# Fitting a strand-built minibinder to a helix and an exposed strand edge

## The target and its site

The target is the secretion system C-terminal sorting domain-containing protein from *Cyclobacterium amurskyense*. Domains of this type generally mark proteins for export through a bacterial secretion system.

Target sequence: MDYYVIETSAGNLINWQTATEKDNNKYNVWRSFNPTKAFTKIVEIYSKGSGLNPTNYSFFDSLSYHQKLVYYRVVQVDFDGETVSTSVIRLKRKMSKVDAFTVFPKPQRAGEITFLLHPAREKKQVFFDLKNNAGNTLFTEEGPLQDIAEVISLKLALIPAGMYFIYLHSTGVAKVIKWIKD

The binder is a 63-residue minibinder, and this is the sequence from which the run began.

Starting design: QEFYPGYDSRYKLLRLPNSDGREVDAMTIIFENEEKNETIYEAWVLIDGELKKLSTVRYIVIN

The two are predicted to dock like this:
């Protein structure tokens, strides 16, 4: 089971992928502010039952930016009660509350993008430019993310499998993100 | 079909040109959860008589 955590100023996005979901019932996310003790279960997420296909999961753990050090693990619970746990991830948080504009995936998951933004960014103009590996622009969208997210989803669905680069620009932000479509 | 407990949903049916210029039937599904400040946009395309989910965009506003 692969998993990773994305830091934001208002909390952390915990992501995991399962290879198959034949006997697994649910996933418990555990959090602590101590490396070795005081883990508490913060959420239970039931398996989607996708069988032999990989399945992606995420959970947003809302935390003040004042919480600088946090530890997570994800525990898979099977229908018979047997468990498989990830290692503990230690996260030293460095984000301030002023800039939480994150684009995902990392690592690449076919056809998925996550935009995480601070409320102050909801109305900001964003330029989303998708280029293929040869540098050719396939499409461009412009506007507040909430206004363009649906069109982005549609256009991403209609391009062929391959490796792409997402160029994002907004006030005070410029990012280039590798994205893979299977 | 994806299932998001506790989300409100709506959908649209569309006919759009694909990357090769041929028109395809597509569907977008929008799932919203106000408690999580999350909106999920799924795009499904009809391919060989089967509706397949080919993209997901998540939009999350954090506090």
């Amino acid at each position: 089971m692969d998993y990773y955590v994305i830091e934001t100023s208002a909390g952390n996005l915990i992501n995991w992928q399962t290879a198959t979901e034949k006997d697994n019932n649910k996933y418990n996310v555990w959090r602590s502010f101590n490396p070795t003790k005081a883990f508490t279960k913060i959420v239970e997420i039931y398996s989607k039952g996708s069988g032999l296909n990989p399945t992606n999961y995420s959970f947003f753990d809302s935390l003040s930016y004042h919480q600088k050090l946090v530890y997570y693990r994800v525990v898979q619970v099977d229908f018979d009660g047997e468990t498989v746990s990830t290692s503990v991830i230690r996260l030293k948080r460095k984000m301030s509350k002023v800039d939480a504009f994150t684009v995902f995936p990392k690592p690449q998951r076919a056809g998925e993008i996550t935009f995480l933004l601070h409320p102050a960014r909801e109305k900001k103009q964003v330029f989303f430019d998708l280029k293929n590996n040869a540098g050719n622009t396939l499409f461009t969208e412009e506007g507040p993310l909430q206004d363009i997210a649906e069109v982005i989803s549609l256009k991403l669905a209609l391009i062929p499998a391959g490796m792409y680069f997402i160029y994002l620009h907004s006030t005070g932000v410029a990012k280039v993100i590798k994205w893979i479509k299977d | 079909q994806e299932f998001y407990p506790g989300y409100d949903s709506r959908y649209k049916l569309l006919r759009l040109p694909n990357s090769d210029g041929r028109e395809v039937d597509a569907m977008t599904i929008i799932f919203e959860n106000e408690e999580k400040n999350e909106t999920i946009y799924e795009a499904w395309v009809l391919i060989d008589g089967e509706l397949k989910k080919l993209s997901t965009v998540r939009y999350i506003v954090i506090n």

Everything here, structures and effects alike, is what a structure prediction model expects, and real binding may differ.

The site has two parts. One is a strand of the target, running roughly from E112 to L117, whose edge is open to pairing. The other is a pair of helical stretches, around L145 to E150 and I152 to L158, which offer a mostly greasy surface with some polar points, notably E150 and S153.

The binder meets the first part with its fourth strand. T56, R58, I60 and I62 form backbone hydrogen bonds with the target strand, while V57, Y59 and V61, the residues between them, point side chains at F115 and S153, at L117, L145 and Q146, and at P119 and E122. The binder's first three strands cover the helices: K12 forms a salt bridge with the target's E150, L14 and L16 rest against L154, and Y41, A43 and V45 run along the surface from A149 to L158.

## The third and fourth strands

Trial 1 made two edits to the starting design, Y to L at position 41 and R to T at position 58. Y41 lay against the target's A149 and E150, and its backbone formed a hydrogen bond to S153. R58 paired through its backbone with I113 and F115 and touched T114 with its side chain. Together the edits are predicted to be deleterious, so the starting design remained the best design so far. Both new residues kept the contacts of the old ones, so the loss must come from something subtler. One possible reason is that L lacks the polar hydroxyl of Y beside the charged E150, but the trial can't separate the two edits.

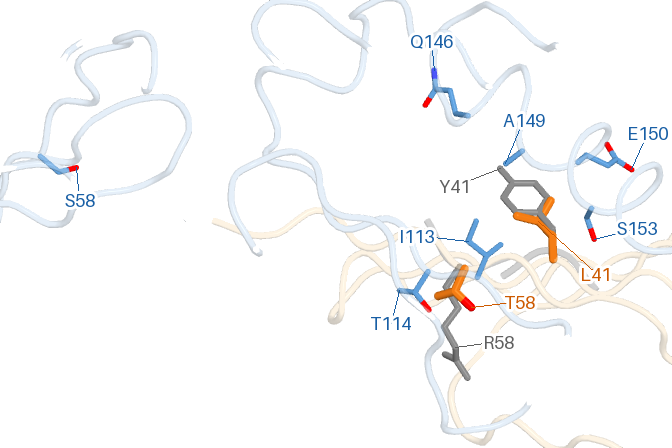
Close-up of Y41L and R58T near the target's T114, A149, E150 and S153, with old side chains in gray, new ones in orange and target residues in blue. Each close-up shows one of several predicted models, with close polar atoms joined by dashes; the description keeps to bonds found in a majority of the models.

Trial 2 paired L to I at position 54 with I to V at position 62. L54 sat against A157 of the target. I62, near the end of the fourth strand, reached T8, A10, F60 and L117 with its side chain and paired with L117 through its backbone. Predicted affinity falls sharply with this pair, and neither edit was kept. I54 still met A157, and V62 kept its backbone pairing but touched only F60 with its side chain. V is shorter than I, which probably explains the lost reach at position 62, though the share of each edit in the result is unknown.

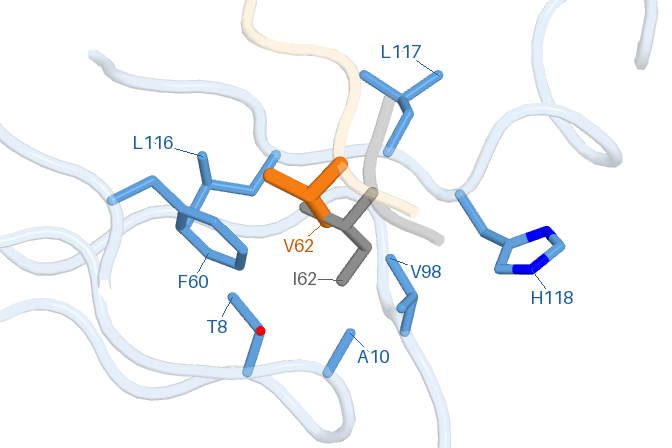
Close-up of I62V near the target's T8, A10, F60 and L117.

Trial 3 changed E to R at position 42 and S to D at position 55. E42 only grazed S153 of the target. S55 was more deeply involved: its side chain formed hydrogen bonds to both the backbone and the side chain of S153, and it lay against L156 and A157. The double edit is predicted to be severely damaging, and the starting design stayed in place. The model could not settle on a placement for this variant, so there are no new contacts to interpret. A plausible contributor is the negative charge of D beside greasy L156 and A157, but the charge reversal at position 42 can't be excluded.

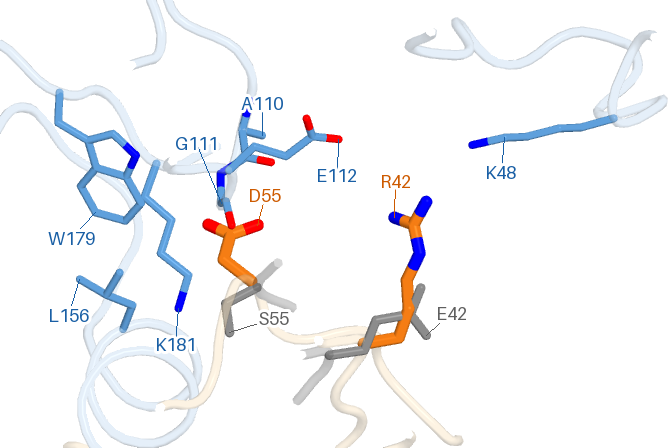
Close-up of E42R and S55D laid onto the earlier design's pose, near the target's G111, E112, L156 and K181.

## Position 41 and the A157 corner

Trial 4 returned to position 41 with a single edit, Y to N. As before, the residue being replaced touched the target's A149 and E150 and gave a backbone hydrogen bond to S153. The edit is predicted to be neutral, and it was not carried forward. N41 held on to all of those contacts, while neighbours shifted: V57 gained A149 and I152, and Y59 lost L117. The likely lesson is that a smaller polar side chain can stand beside E150 about as well as the aromatic ring.

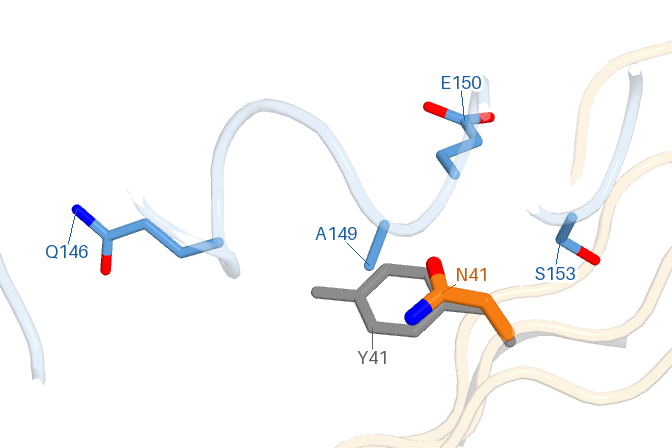
Close-up of Y41N near the target's Q146, A149, E150 and S153.

Trial 5 also made one edit, L to K at position 54, where the L rested against the target's A157. This is predicted to be beneficial, and the K54 design became the best design so far. K54 still touched A157, but its positive charge also came close to the target's K181, which should count against it. The contacts therefore don't explain the gain. It may be that this position is open enough to water for a charged side chain to suit it better than a greasy one.

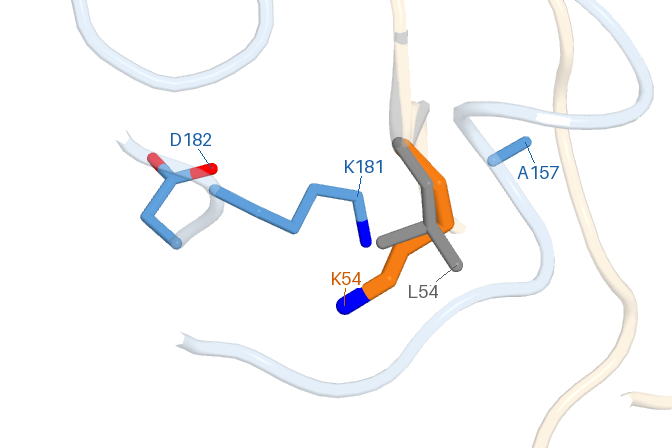
Close-up of L54K, with the old binder laid onto the new pose, near the target's A157, K181 and D182.

## The P119 end and the face over E150

Trial 6, built on the K54 design, changed V to I at position 61. This residue sits near the end of the fourth strand, against P119 and E122 of the target. The edit is predicted to be harmful, and V61 was retained. I61 touched the same two residues, so the contacts give no explanation. The extra bulk of I may simply fit less comfortably there.

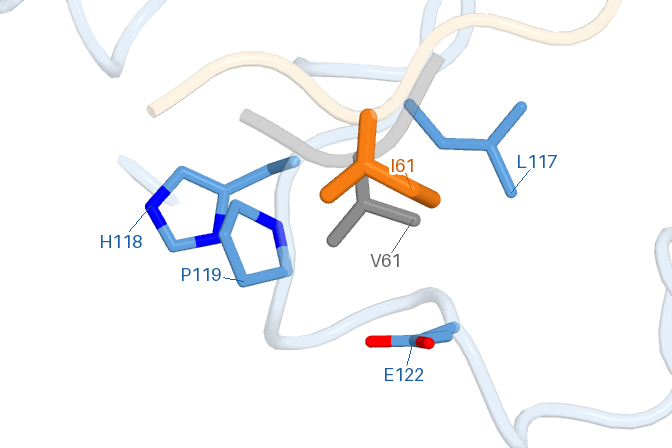
Close-up of V61I near the target's L117, H118, P119 and E122.

Trial 7 combined K to R at position 12 with A to M at position 43. K12 formed a salt bridge with the target's E150, and A43, in the middle of the third strand, lay against S153 and L154. Predicted affinity falls a long way, and the K54 design held its place. R12 kept the salt bridge, as expected from its matching charge. M43 moved its contact from S153 toward A157, and nearby T28 lost both its hydrogen bond to E150 and its contact with L154. The greater size of M is a reasonable suspect, but with two edits the cause is unsettled.

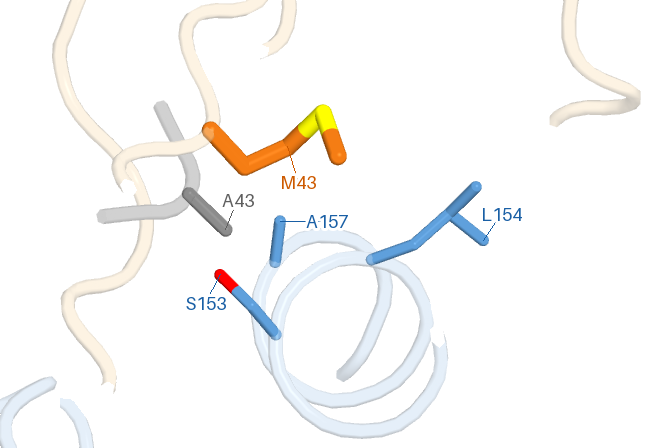
Close-up of A43M near the target's S153, L154 and A157.

Trial 8 tried another single edit at position 41, Y to T, with the old residue still lying on A149 and E150 and bonded through its backbone to S153. The edit is predicted to be disadvantageous, and Y41 stayed. T41 kept the backbone hydrogen bond and the contact with E150, but exchanged A149 for S153. N, which was tolerated here, had kept A149, so the shorter reach of T toward that residue may be what matters.

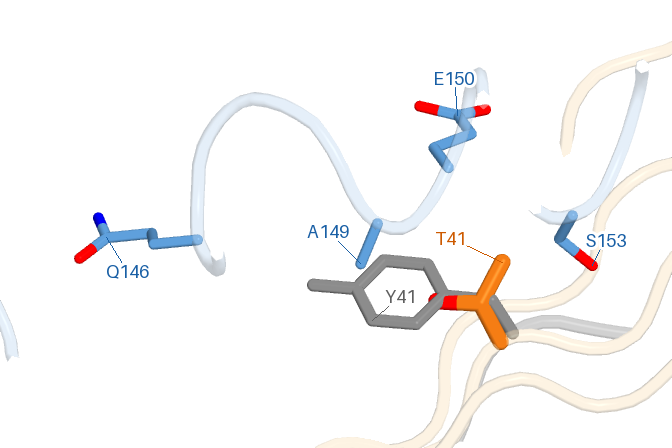
Close-up of Y41T near the target's Q146, A149, E150 and S153.

Trial 9 joined F to Y at position 3 with A to S at position 43. F3 is in a loop, slightly touching N56 of the target, while A43 lay against S153 and L154. The pair is predicted to be harmless but no improvement, so neither edit was adopted. Y3 gained backbone pairing with the target's P54, and the side chain of S43 formed hydrogen bonds with S153 and with the backbone of S153 and L154. T28 lost the same contacts as in trial 7, so that loss alone need not be costly. S is close to A in size, which probably helps it fit, and its added hydrogen bonds brought no net predicted gain.

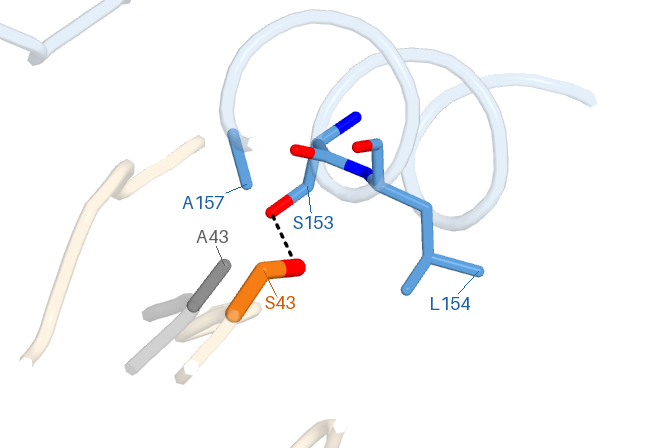
Close-up of A43S near the target's S153, L154 and A157.

## Around A157 and the F115 seam

Trial 10 changed S to L at position 55, on its own. S55 formed side-chain hydrogen bonds to S153 and its backbone, and sat against L156 and A157 of the target. The edit is predicted to be highly deleterious, and S55 was kept. L55 touched more of the target, adding G111 and S153 to L156 and A157, and R58 even gained a salt bridge with E112, while the backbone hydrogen bond from Y41 to S153 disappeared. More contact did not mean a better fit. L is probably too large for this spot.

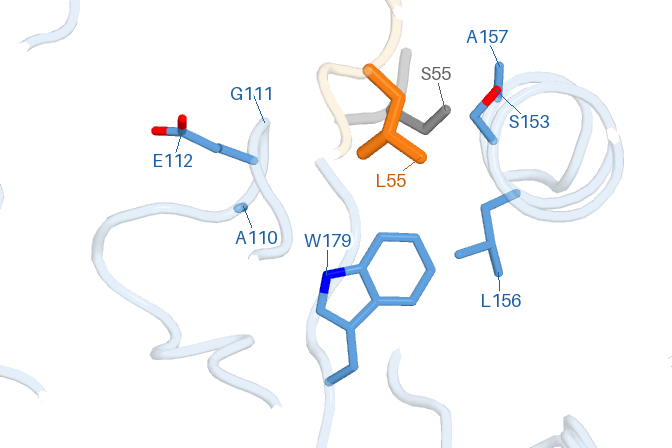
Close-up of S55L near the target's G111, S153, L156 and A157.

Trial 11 changed E to A at position 2 and V to M at position 57. E2 is in a loop and had no steady contact with the target, whereas V57 sat between F115 and S153. The two edits are predicted to be harmful together, and the K54 design went forward unchanged. A2 also made no steady contact. M57 kept F115, let go of S153 and reached A149 and I152. Its longer, more flexible side chain may suit this seam less well than compact V, although E2A can't be ruled out as a contributor.

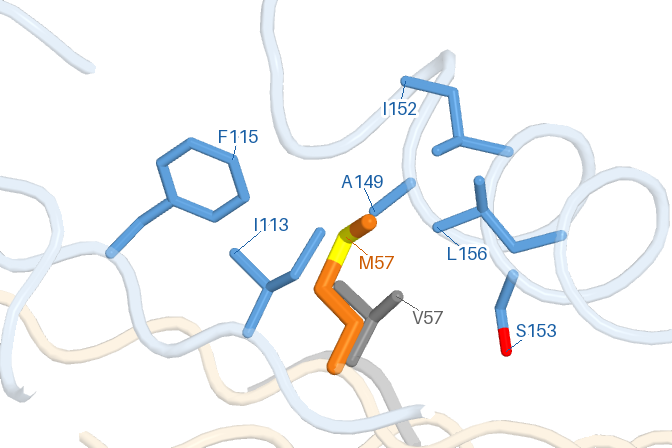
Close-up of V57M near the target's F115, A149, I152 and S153.

Trial 12 brought L to A at position 16 together with S to A at position 55. L16, on the first strand, lay against L154 and L158 of the target, and S55 had the hydrogen bonds and contacts described above. Predicted affinity rises, and this design, carrying A16, K54 and A55, became the best design so far. A16 scarcely reached L158, and A55 gave up the hydrogen bonds but kept L156 and A157. In the nearby loop, S19 gained backbone pairing with L158 and contact with P160. The smaller side chains may let the binder settle closer at that end, though how much each edit contributed is not known.

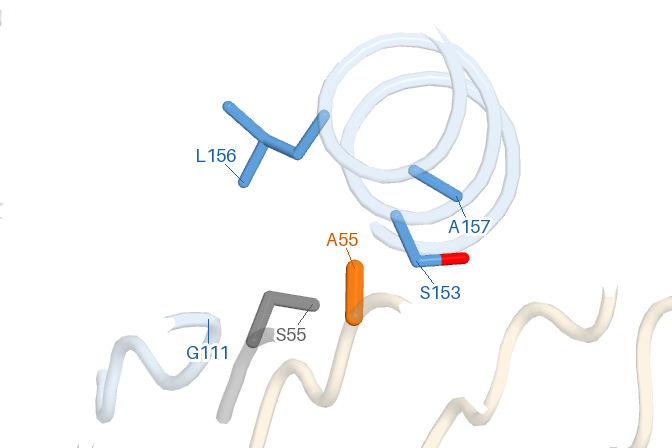
Close-up of S55A near the target's G111, S153, L156 and A157.

## S153 and the paired edge

Trial 13 tested A to M at position 43 alone, now on the A16, K54 and A55 design, in which A43 touched S153 of the target. The edit is predicted to be unfavourable, and A43 remained. M43 touched S153, L154 and A157, a wider reach than before, while T28 again lost its hydrogen bond to E150 and its contact with L154. With no second edit to share the blame, the size of M becomes the likelier problem at this position.

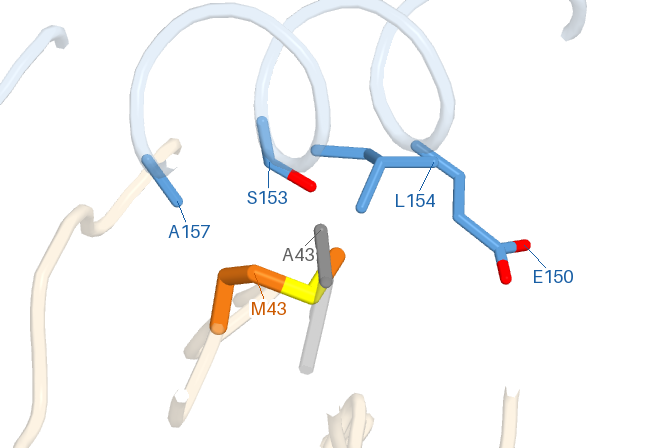
Close-up of A43M near the target's E150, S153, L154 and A157.

Trial 14 shortened two neighbours on the fourth strand, with T to S at position 56 and V to A at position 57. T56 paired through its backbone with G111 and I113 and touched E112 with its side chain, and V57 rested on F115 and S153. The pair is predicted to be damaging, and both old residues stayed. S56 kept the backbone pairing but lost E112, and A57 made only faint contact with I113, F115, A149 and S153. Lost greasy surface at position 57 is a likely cause, with a possible share from position 56.

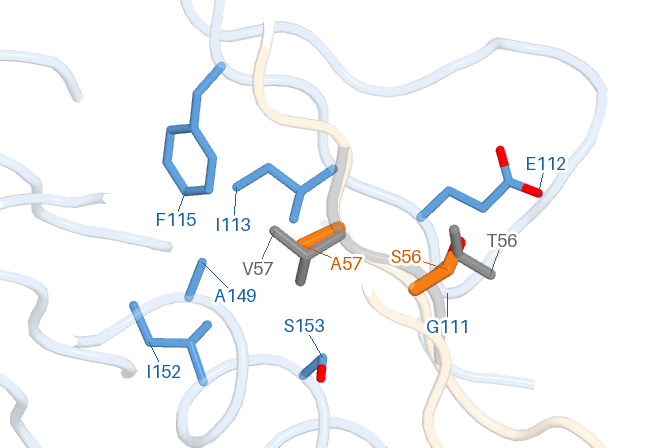
Close-up of T56S and V57A near the target's E112, F115, A149 and S153.

Trial 15 took N to K at position 18 and R to H at position 58. N18 brushed L158 of the target, and R58 paired through its backbone with I113 and F115 while touching T114. The pair is predicted to be neutral, and the best design so far was left as it was. K18 and H58 repeated the contacts of the residues they replaced, which fits the result. Elsewhere, S19 lost its contacts with L158 and P160 and L14 lost L154, while A16 gained L154.

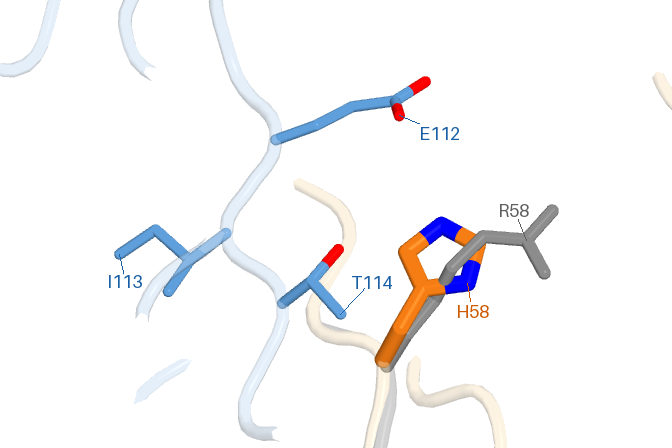
Close-up of R58H near the target's E112, I113 and T114.

## The whole complex

The overall best is the design from trial 12, which differs from the start by L16A, L54K and S55A. It is predicted to be far better than the starting design, with a confidently modelled interface.

Final design: QEFYPGYDSRYKLLRAPNSDGREVDAMTIIFENEEKNETIYEAWVLIDGELKKKATVRYIVIN

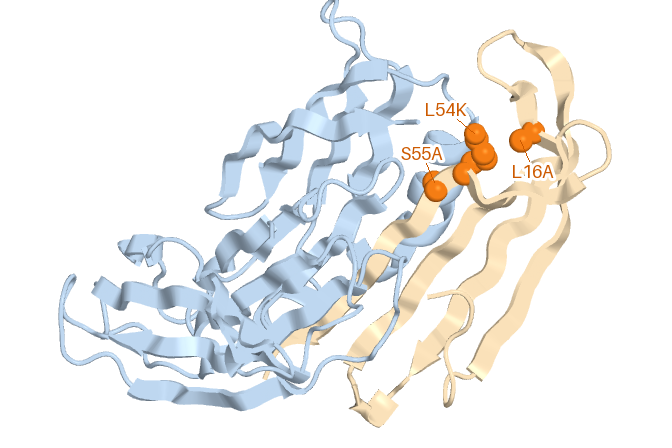
The whole final complex, with the target in pale blue, the binder in pale orange and the side chains that differ from the start as orange spheres.

## What this target wants from a binder

The predictions favor a binder strand that pairs along the target's open edge from G111 to L117, as positions 56, 58, 60 and 62 do through their backbones. Because the backbone does that work, the side chain at position 58 seems to have some freedom: H was tolerated alongside another edit, while T appeared only in a pair that did worse.

Between the pairing positions, the predictions favor compact greasy side chains. V is preferred to I at position 61, facing P119 and E122. At position 57, facing F115 and S153, V did better than either the longer M or the smaller A, though each was tried with a second edit. I at position 62 looks worth keeping for its reach to F60, with the same caution.

Over the helices, small residues are favored where the surfaces come close. Position 43, beside S153, accepts A, and apparently S, but not M. Position 55, against L156 and A157, suits A or S, while L is strongly disfavored and D looks risky. A at position 16 belongs to the best design, but its own effect was never isolated.

Charge and polarity have their places too. A positive residue at position 12 can meet E150, and K at position 54 is favored over L despite the nearby K181. At position 41, beside A149 and E150, Y and N are predicted to serve about equally well, T less well, and L is doubtful.

The habit to avoid is adding bulk to gain contacts. At positions 43 and 55, larger side chains touched more of the target and were still predicted to bind less well.